# A nanobody against a bacterial ChrR-like cupin domain

The starting design was a 126-residue nanobody that sat with its CDR3 laid across several strands and neighbouring loops of the target, a bacterial ChrR-like cupin domain-containing protein. All structures and binding outcomes described here were computed, not measured.

Target sequence: MTDIFMAAMKDGDVVTFHTVETSKQEWEYGGSEGFWLKRLYDRPKAREQTFLMKVDAGAHAESHAHDQTEQIFVVDGTFYDQMRTYNAGDYVLREAGTNHTAGSATGATVLVVYTP

Starting nanobody: QVQLQESGGGLVQAGGSLTLSCAVSGLAVSDLPMGWFRQAPGKEREFVAAISRNGGSTYYTDSVKGRFTISRDNAKNTVFLQMNSLKPEDTAVYYCAATSLPYVNDYASEDYYDYWGQGTQVTVSS

This is the structural model for those sequences.
Amino acid sequence: MTDIFMAAMKDGDVVTFHTVETSKQEWEYGGSEGFWLKRLYDRPKAREQTFLMKVDAGAHAESHAHDQTEQIFVVDGTFYDQMRTYNAGDYVLREAGTNHTAGSATGATVLVVYTP
Amino acid sequence: QVQLQESGGGLVQAGGSLTLSCAVSGLAVSDLPMGWFRQAPGKEREFVAAISRNGGSTYYTDSVKGRFTISRDNAKNTVFLQMNSLKPEDTAVYYCAATSLPYVNDYASEDYYDYWGQGTQVTVSS
């Protein structure tokens, strides 16, 4: 039987993909009460960061802004800002410098991607 | 747009004290995480101290713990480094720095800081 798995290549060298097993990570304090992070990707020179964020039920963070473009995908539960509530499977992009609130009535898990 | 300007450097005798200031302009809210770094002649720039967003946590390199204190005065858009019990080994150009990244995993890593001052000389004579 022939295996058809193919190695990833860059410049002729075998490489591996960047992977994270989030079940093996601990939640870290995310800067506001009830907000927790798991680091997935962190390239500060490139101004790129990606997190899995857990929001406790009833958690709320007051208005703040980021200097980065912020992309959010709701993995589980519901997540809101001052404009609306987002459900699992929803996506929102917030341009850099946009002030927004954040929170969850039910609890949520979201993927958060920051880029320039 | 964001500019950082250090002041307060100078010549001081060993055992003396000096306060460095970092004025922040071009930003309406001065709650960014901030740090102080220093570079002695012939050495790489090294971390000295940092203060988290809103001042909740402070961080220091081991050689300055107990002698240096970082603080902020948001009303004046200014971050301070109080340096006490100065030693000749503290002689360096001191730089203030700020980061616009949402999360700082390592306050001692220069890679997080995207705004830098021009530096102020501190010279400690024996």

Numbering is sequential along each chain and follows no antibody scheme. The binder's S100, L101, P102 and Y103 ran over a patch that included the target's R47, Q49, Q68 and F51. Further along CDR3, N105 reached the target's R39, while D111, Y112 and D114 gathered around the target's D42, P44, K45 and R47. Each mutant was made from, and compared with, the best design at that point, called the parent.

## CDR3 across the target's strands

The first mutant combined Y103K and N105H. Y103 had rested on the target's L37 and F51, with a backbone hydrogen bond to Q49, and N105 had hydrogen-bonded to the target's R39. The mutant was expected to be a much weaker binder. It had no reliable bound pose, but lysine probably made a poor replacement for a ring on a hydrophobic patch.

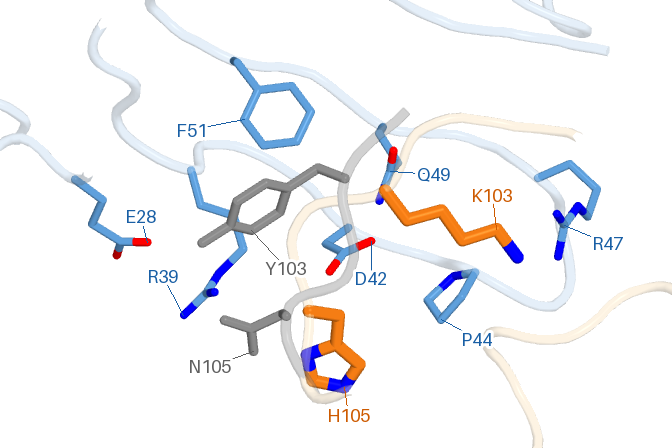
Y103K and N105H are overlaid on the parent's pose near the target's R39, Q49 and F51, with old side chains gray, new ones orange and target residues blue. Dashes in these pictures mark polar contacts in a single prediction; a bond that most other predictions lack is treated as absent in the text.

S100Y, D114W and Y115M came next. S100 had hydrogen-bonded to the target's R47, D114 had formed a salt bridge with it, and Y115 had only grazed the target's D67. A far weaker binder was expected, and its placement was uncertain. Two large rings may have crowded the arginine where small polar groups had fitted.

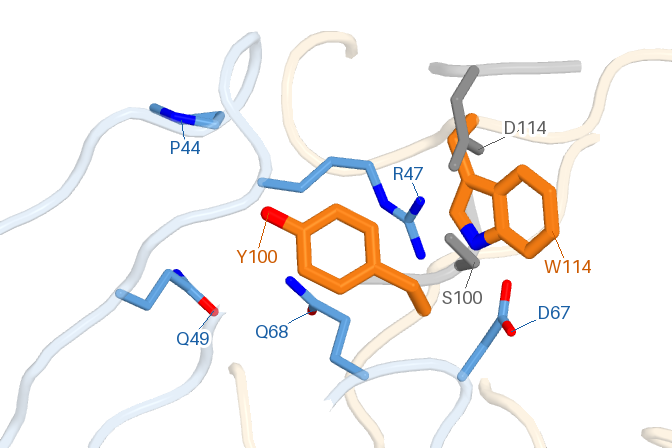
S100Y and D114W are shown with the target's R47, D67 and Q68.

L101I, P102L and D114V replaced the leucine lying against the target's P44, R47, Q49 and Q68, the proline against its H66, Q68 and Y114, and the aspartate paired with its R47. This mutant was expected to bind much more weakly. With no dependable pose, the effect of reshaping the loop could not be separated from that of losing a polar partner for the arginine.

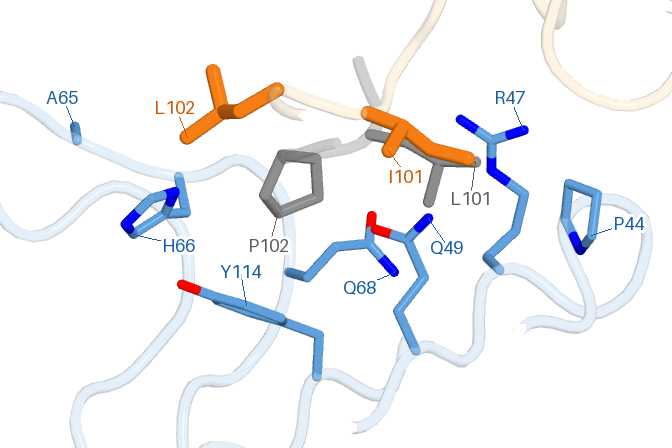
L101I and P102L are overlaid on the parent's pose beside the target's P44, Q68 and Y114.

L101F enlarged that same leucine, while Y112S removed a ring that had lain against the target's D42 and P44 and hydrogen-bonded to D42. The pair was expected to make a far weaker binder. No clear pose emerged, though serine was presumably too short to cover the tyrosine's surface.

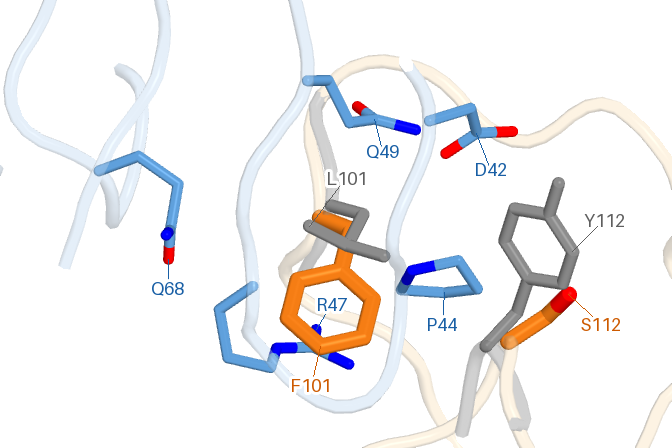
L101F and Y112S are overlaid on the parent's pose near the target's D42, P44 and R47.

L101F was then combined with Y112K and D114E, at three positions that had all contacted the target's R47. The expectation was again a much weaker binder, with no trustworthy placement. A lysine so near the arginine may have been unfavorable, but no single substitution could be blamed.

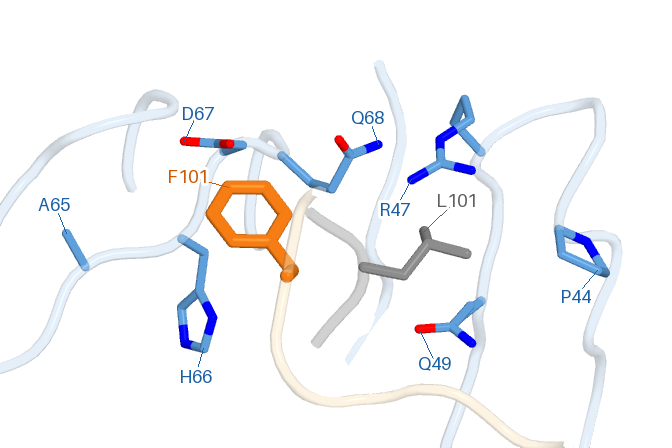
L101F is overlaid on the parent's pose among the target's P44, R47, Q49 and Q68.

Y103F, N105T and Y112W altered the ring on the target's L37 and F51, the asparagine bonded to its R39, and the ring on its D42 and P44. Together they were expected to weaken binding greatly. The complex was too uncertain for its contacts to explain why.

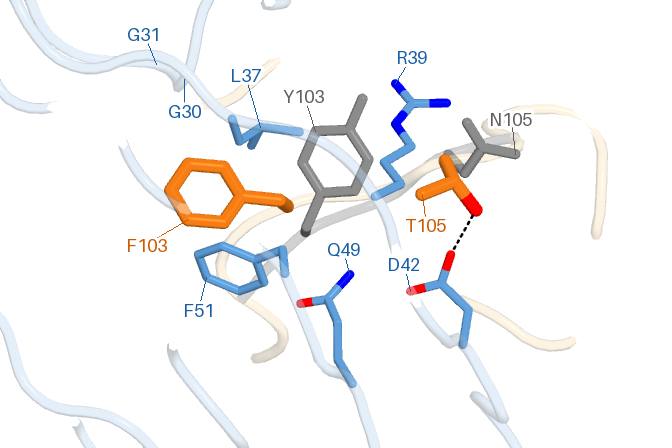
Y103F and N105T are shown with the target's L37, R39 and F51.

In another mutant, L101Q and Y103W changed the two hydrophobic residues flanking the binder's P102, and D111R replaced an aspartate lying against the target's P44 and K45. It was expected to be a far weaker binder and could not be placed reliably. Repulsion from the lysine, lost hydrophobic contact and an oversized ring were all plausible causes.

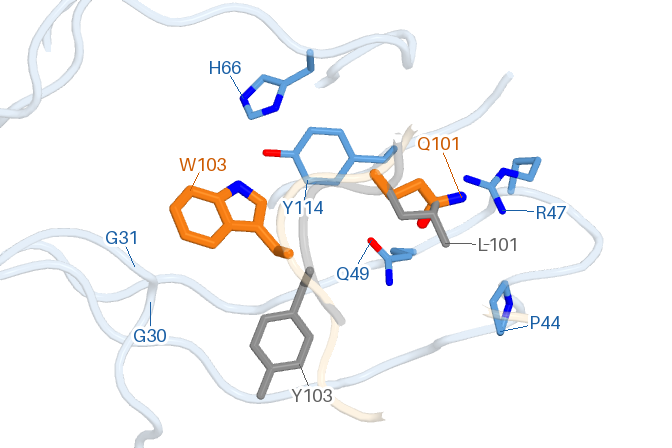
Y103W and L101Q are overlaid on the parent's pose near the target's G30, P44, Q49 and Y114.

## Around the target's R47, with CDR1 alongside

S100E and D114A replaced the serine that had hydrogen-bonded to the target's R47 and the aspartate that had salt-bridged it. Much weaker binding was expected. There was no convincing pose, which suggested that an acid at binder position 100 could not stand in for the original pair.

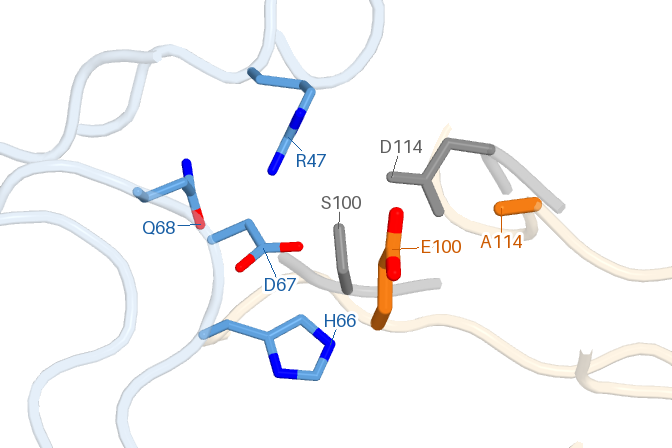
S100E and D114A are shown beside the target's R47 and D67.

D31H changed a CDR1 residue with no consistent target contact, and D114N neutralized the aspartate paired with the target's R47. This mutant was expected to be a stronger binder, and it became the parent. The binder's H31 still made no steady contact, while N114 stayed against the arginine without the salt bridge. The charge was evidently dispensable here, but the contacts did not explain the gain or show which substitution produced it.

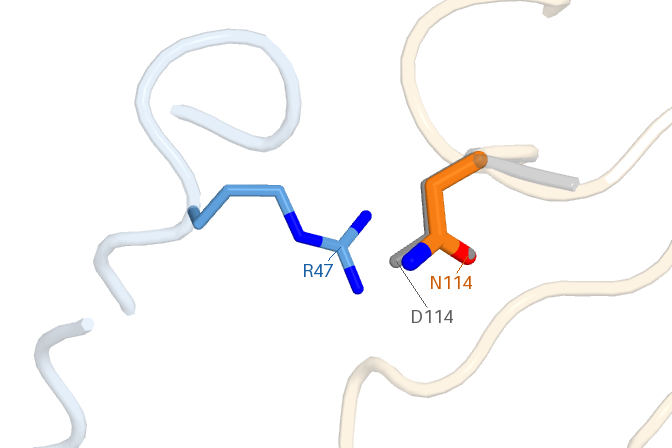
D114N is shown next to the target's R47.

On that parent, V29K was paired with S100E. V29 had only brushed the target's H66 and D67, whereas S100 now hydrogen-bonded to its R47 and D67. The result was expected to be a much weaker binder, and its pose was unresolved. Like the earlier changes at the serine, this hinted that there was little room for a larger side chain.

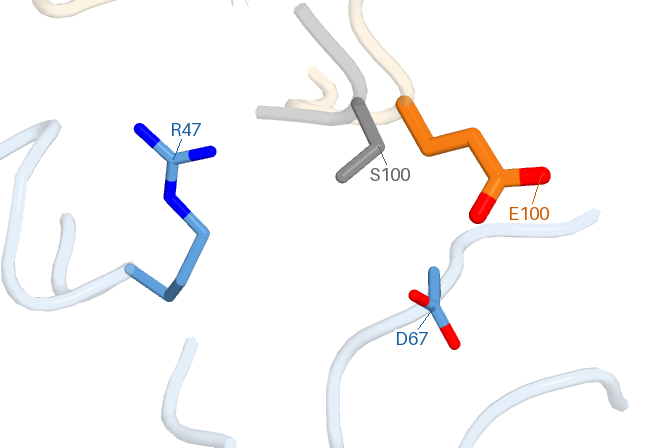
S100E is shown with the target's R47 and D67.

## The P44 edge and the hydrophobic patch beside it

L101Y and D111Q replaced the leucine on the target's P44, R47 and Q49 and the aspartate on its P44 and K45. A much weaker binder was expected. Q111 kept the old contacts, and Y101 spread along the target's D42, R43, P44, R47, E48 and Q49, hydrogen-bonding to D42 and the backbone of R43 and E48. However, the binder's Y112 lost its backbone bond to the target's R47, and Y103 lost contact with the target's Y114. The larger ring seemed to gain its contacts at its neighbours' expense.

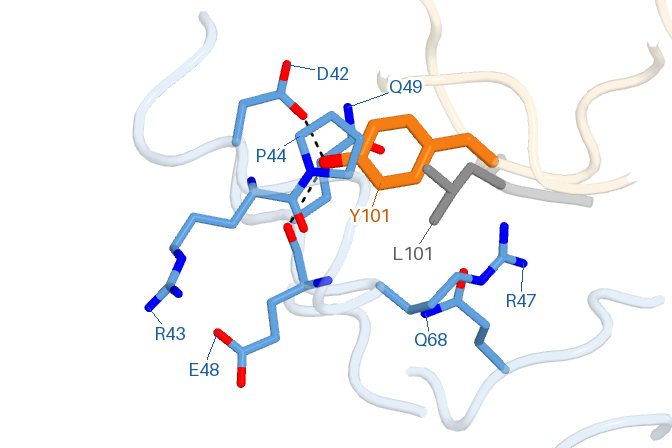
L101Y is shown among the target's D42, R43, P44, R47 and E48.

The same two residues, both touching the target's P44, were next changed by L101F and D111T. This mutant too was expected to bind far more weakly. It gave no reliable pose, but the result fitted the idea that a ring did not suit the leucine's site.

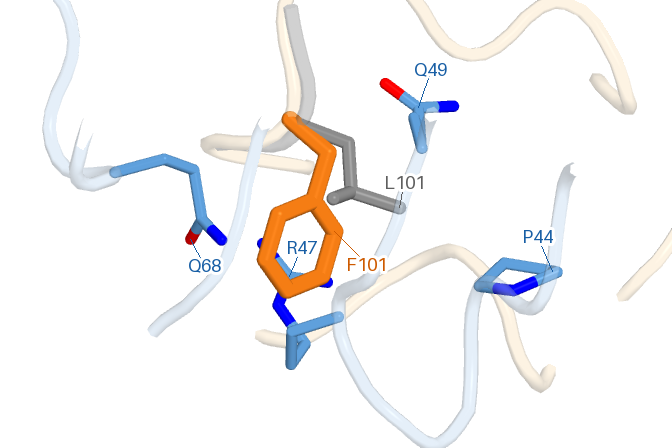
L101F is overlaid on the parent's pose beside the target's P44, R47 and Q49.

D106N altered a residue with no regular target contact, and N114Y replaced the asparagine resting on the target's R47. Expected binding fell sharply, and the placement was uncertain. Bulk beside the arginine was one possible cause, although the binder's D106 might also have helped shape the loop.

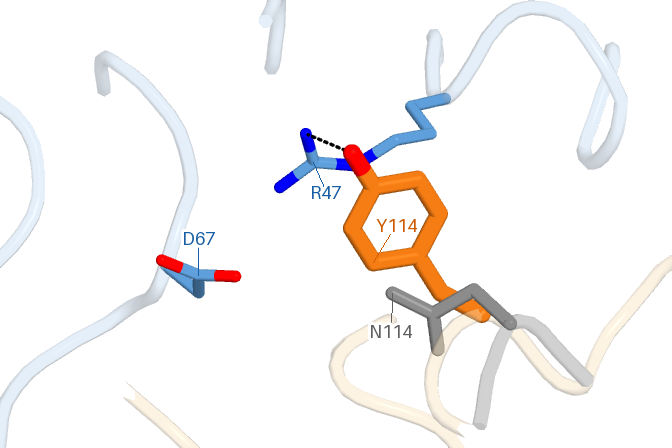
N114Y is shown near the target's R47 and D67.

Y103F and Y112W were then made as a pair. Y103 had lain on the target's L37, F51 and Y114, and Y112 on its D42 and P44, with a hydrogen bond to D42. The mutant was expected to be a stronger binder, and both substitutions were kept. F103 touched the target's G30, L37, F51 and M53, with backbone bonds to R39 and Q49. W112 gave up the bond to the target's D42 but covered D42, P44 and Q49 and kept its backbone bond to R47. The binder's N54, T99 and S100 gained hydrogen bonds to the target's G31, R47 and Q68, respectively, while its L101, P102 and N105 shed some packing.

Dropping the hydroxyl may have let F103 settle into the hydrophobic patch, though neither substitution was tested alone. Their earlier poor showing could have reflected either the accompanying N105T or the absence of D31H and D114N.

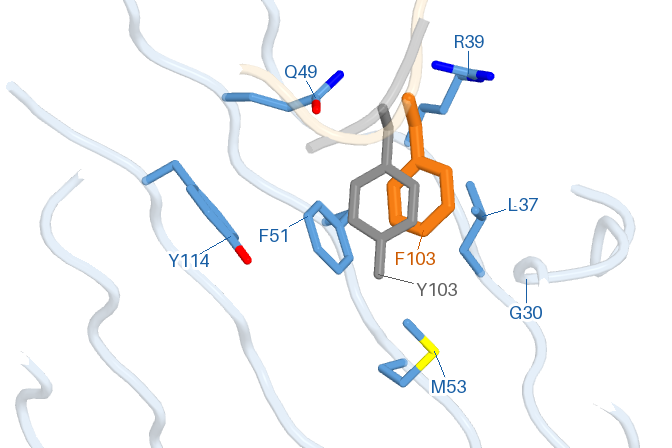
Y103F is shown with the target's G30, L37, F51 and M53.

L101V shortened the leucine now touching the target's P44, R47, E48 and Q68, and N114G removed a side chain that now hydrogen-bonded to its R47. The mutant was expected to be a far weaker binder than its parent. No dependable pose was found, but trimming both residues probably left the arginine poorly supported.

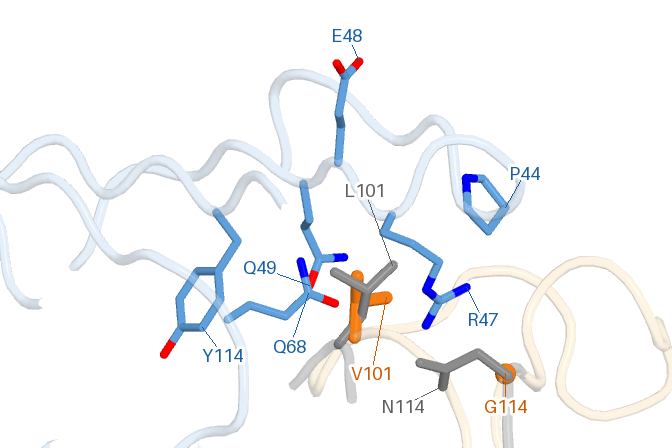
L101V and N114G are overlaid on the parent's pose around the target's P44, R47 and Q68.

## CDR2 and the target's glycine-rich loop

R53Y, G55D and S57R all fell in CDR2, where R53 had just skimmed the target's H64 and the other two had made no lasting contact. This combination was expected to be a stronger binder and became the parent. Y53 lay against the target's G31 and D55 against its Y29, while R57 made no steady contact. The binder's N54 added a hydrogen bond to the target's S32, and CDR3 packing shifted, with S100 gaining the target's D67, P102 losing its F51 and W112 losing its Q49. Glycine leaves backbone exposed for a flat ring to rest on, so the gain plausibly came from a broader second foothold, though it could be credited only to the set.

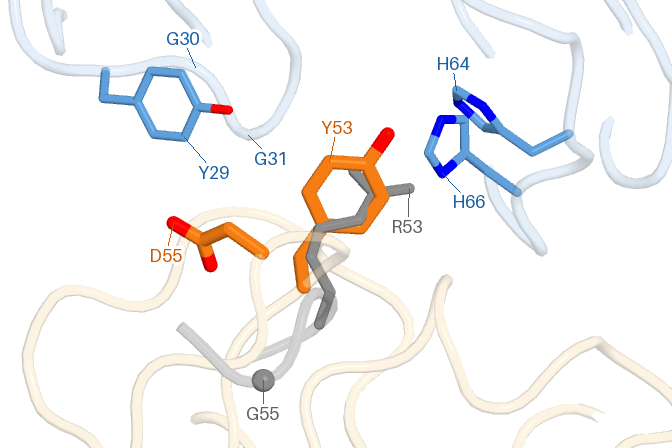
R53Y and G55D are shown beside the target's Y29, G30, G31 and H64.

D55T changed the aspartate on the target's Y29, and L101K replaced the leucine set among its P44, R47, E48, Q49 and Q68. A much weaker binder was expected, with no credible pose. Putting a positive charge beside the arginine was a likely cost, although the threonine may have contributed.

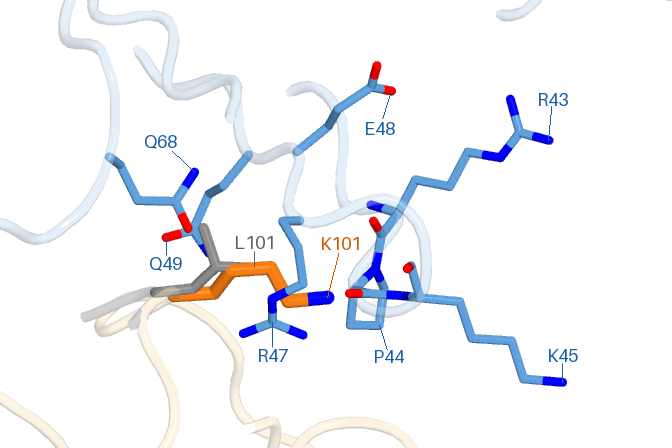
L101K is overlaid on the parent's pose among the target's P44, R47, E48 and Q49.

## The whole interface

The best design carried D31H, R53Y, G55D, S57R, Y103F, Y112W and D114N. It was expected to be a much stronger binder than the starting nanobody, and its interface was modelled with confidence. CDR1 also took part, with L27 on the target's A65 and H31 on its H64.

Final nanobody: QVQLQESGGGLVQAGGSLTLSCAVSGLAVSHLPMGWFRQAPGKEREFVAAISYNDGRTYYTDSVKGRFTISRDNAKNTVFLQMNSLKPEDTAVYYCAATSLPFVNDYASEDWYNYWGQGTQVTVSS

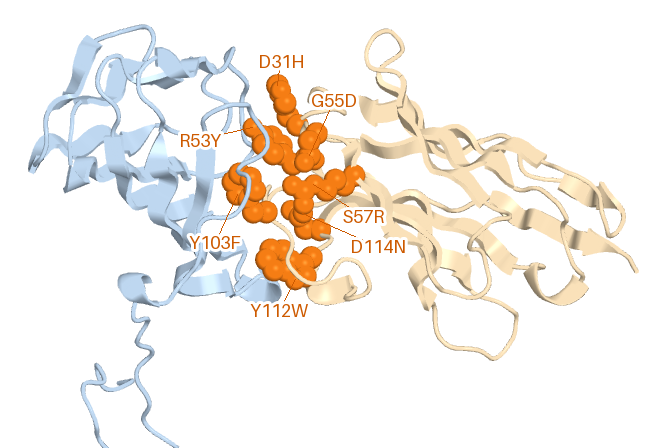
The final complex is shown with the target pale blue, the binder pale orange and the side chains that differ from the start as orange spheres.

The predictions favored a CDR3 with a hydrophobic centre: leucine at 101 against the target's P44 and R47, proline at 102 on its Y114, and phenylalanine at 103 on its L37, F51 and M53. Around the target's R47 they favored compact polar side chains, the binder's T99, S100 and N114, backed by main-chain hydrogen bonds from D111 and W112, with no need for the original salt bridge. The target's D42 and P44 suited a large aromatic residue at binder position 112, with the binder's N105 also bonding to D42. In CDR2, the favored arrangement was tyrosine, asparagine and aspartate at 53 to 55, facing the target's loop from Y29 to S32.

The predictions disfavored every mutant that replaced the binder's L101 or enlarged S100, as well as those with lysine at 103 or 112, or with a bulky, nonpolar or absent side chain at 114. Because these substitutions always came with others, they were patterns to be wary of and did not establish the cost of any single change.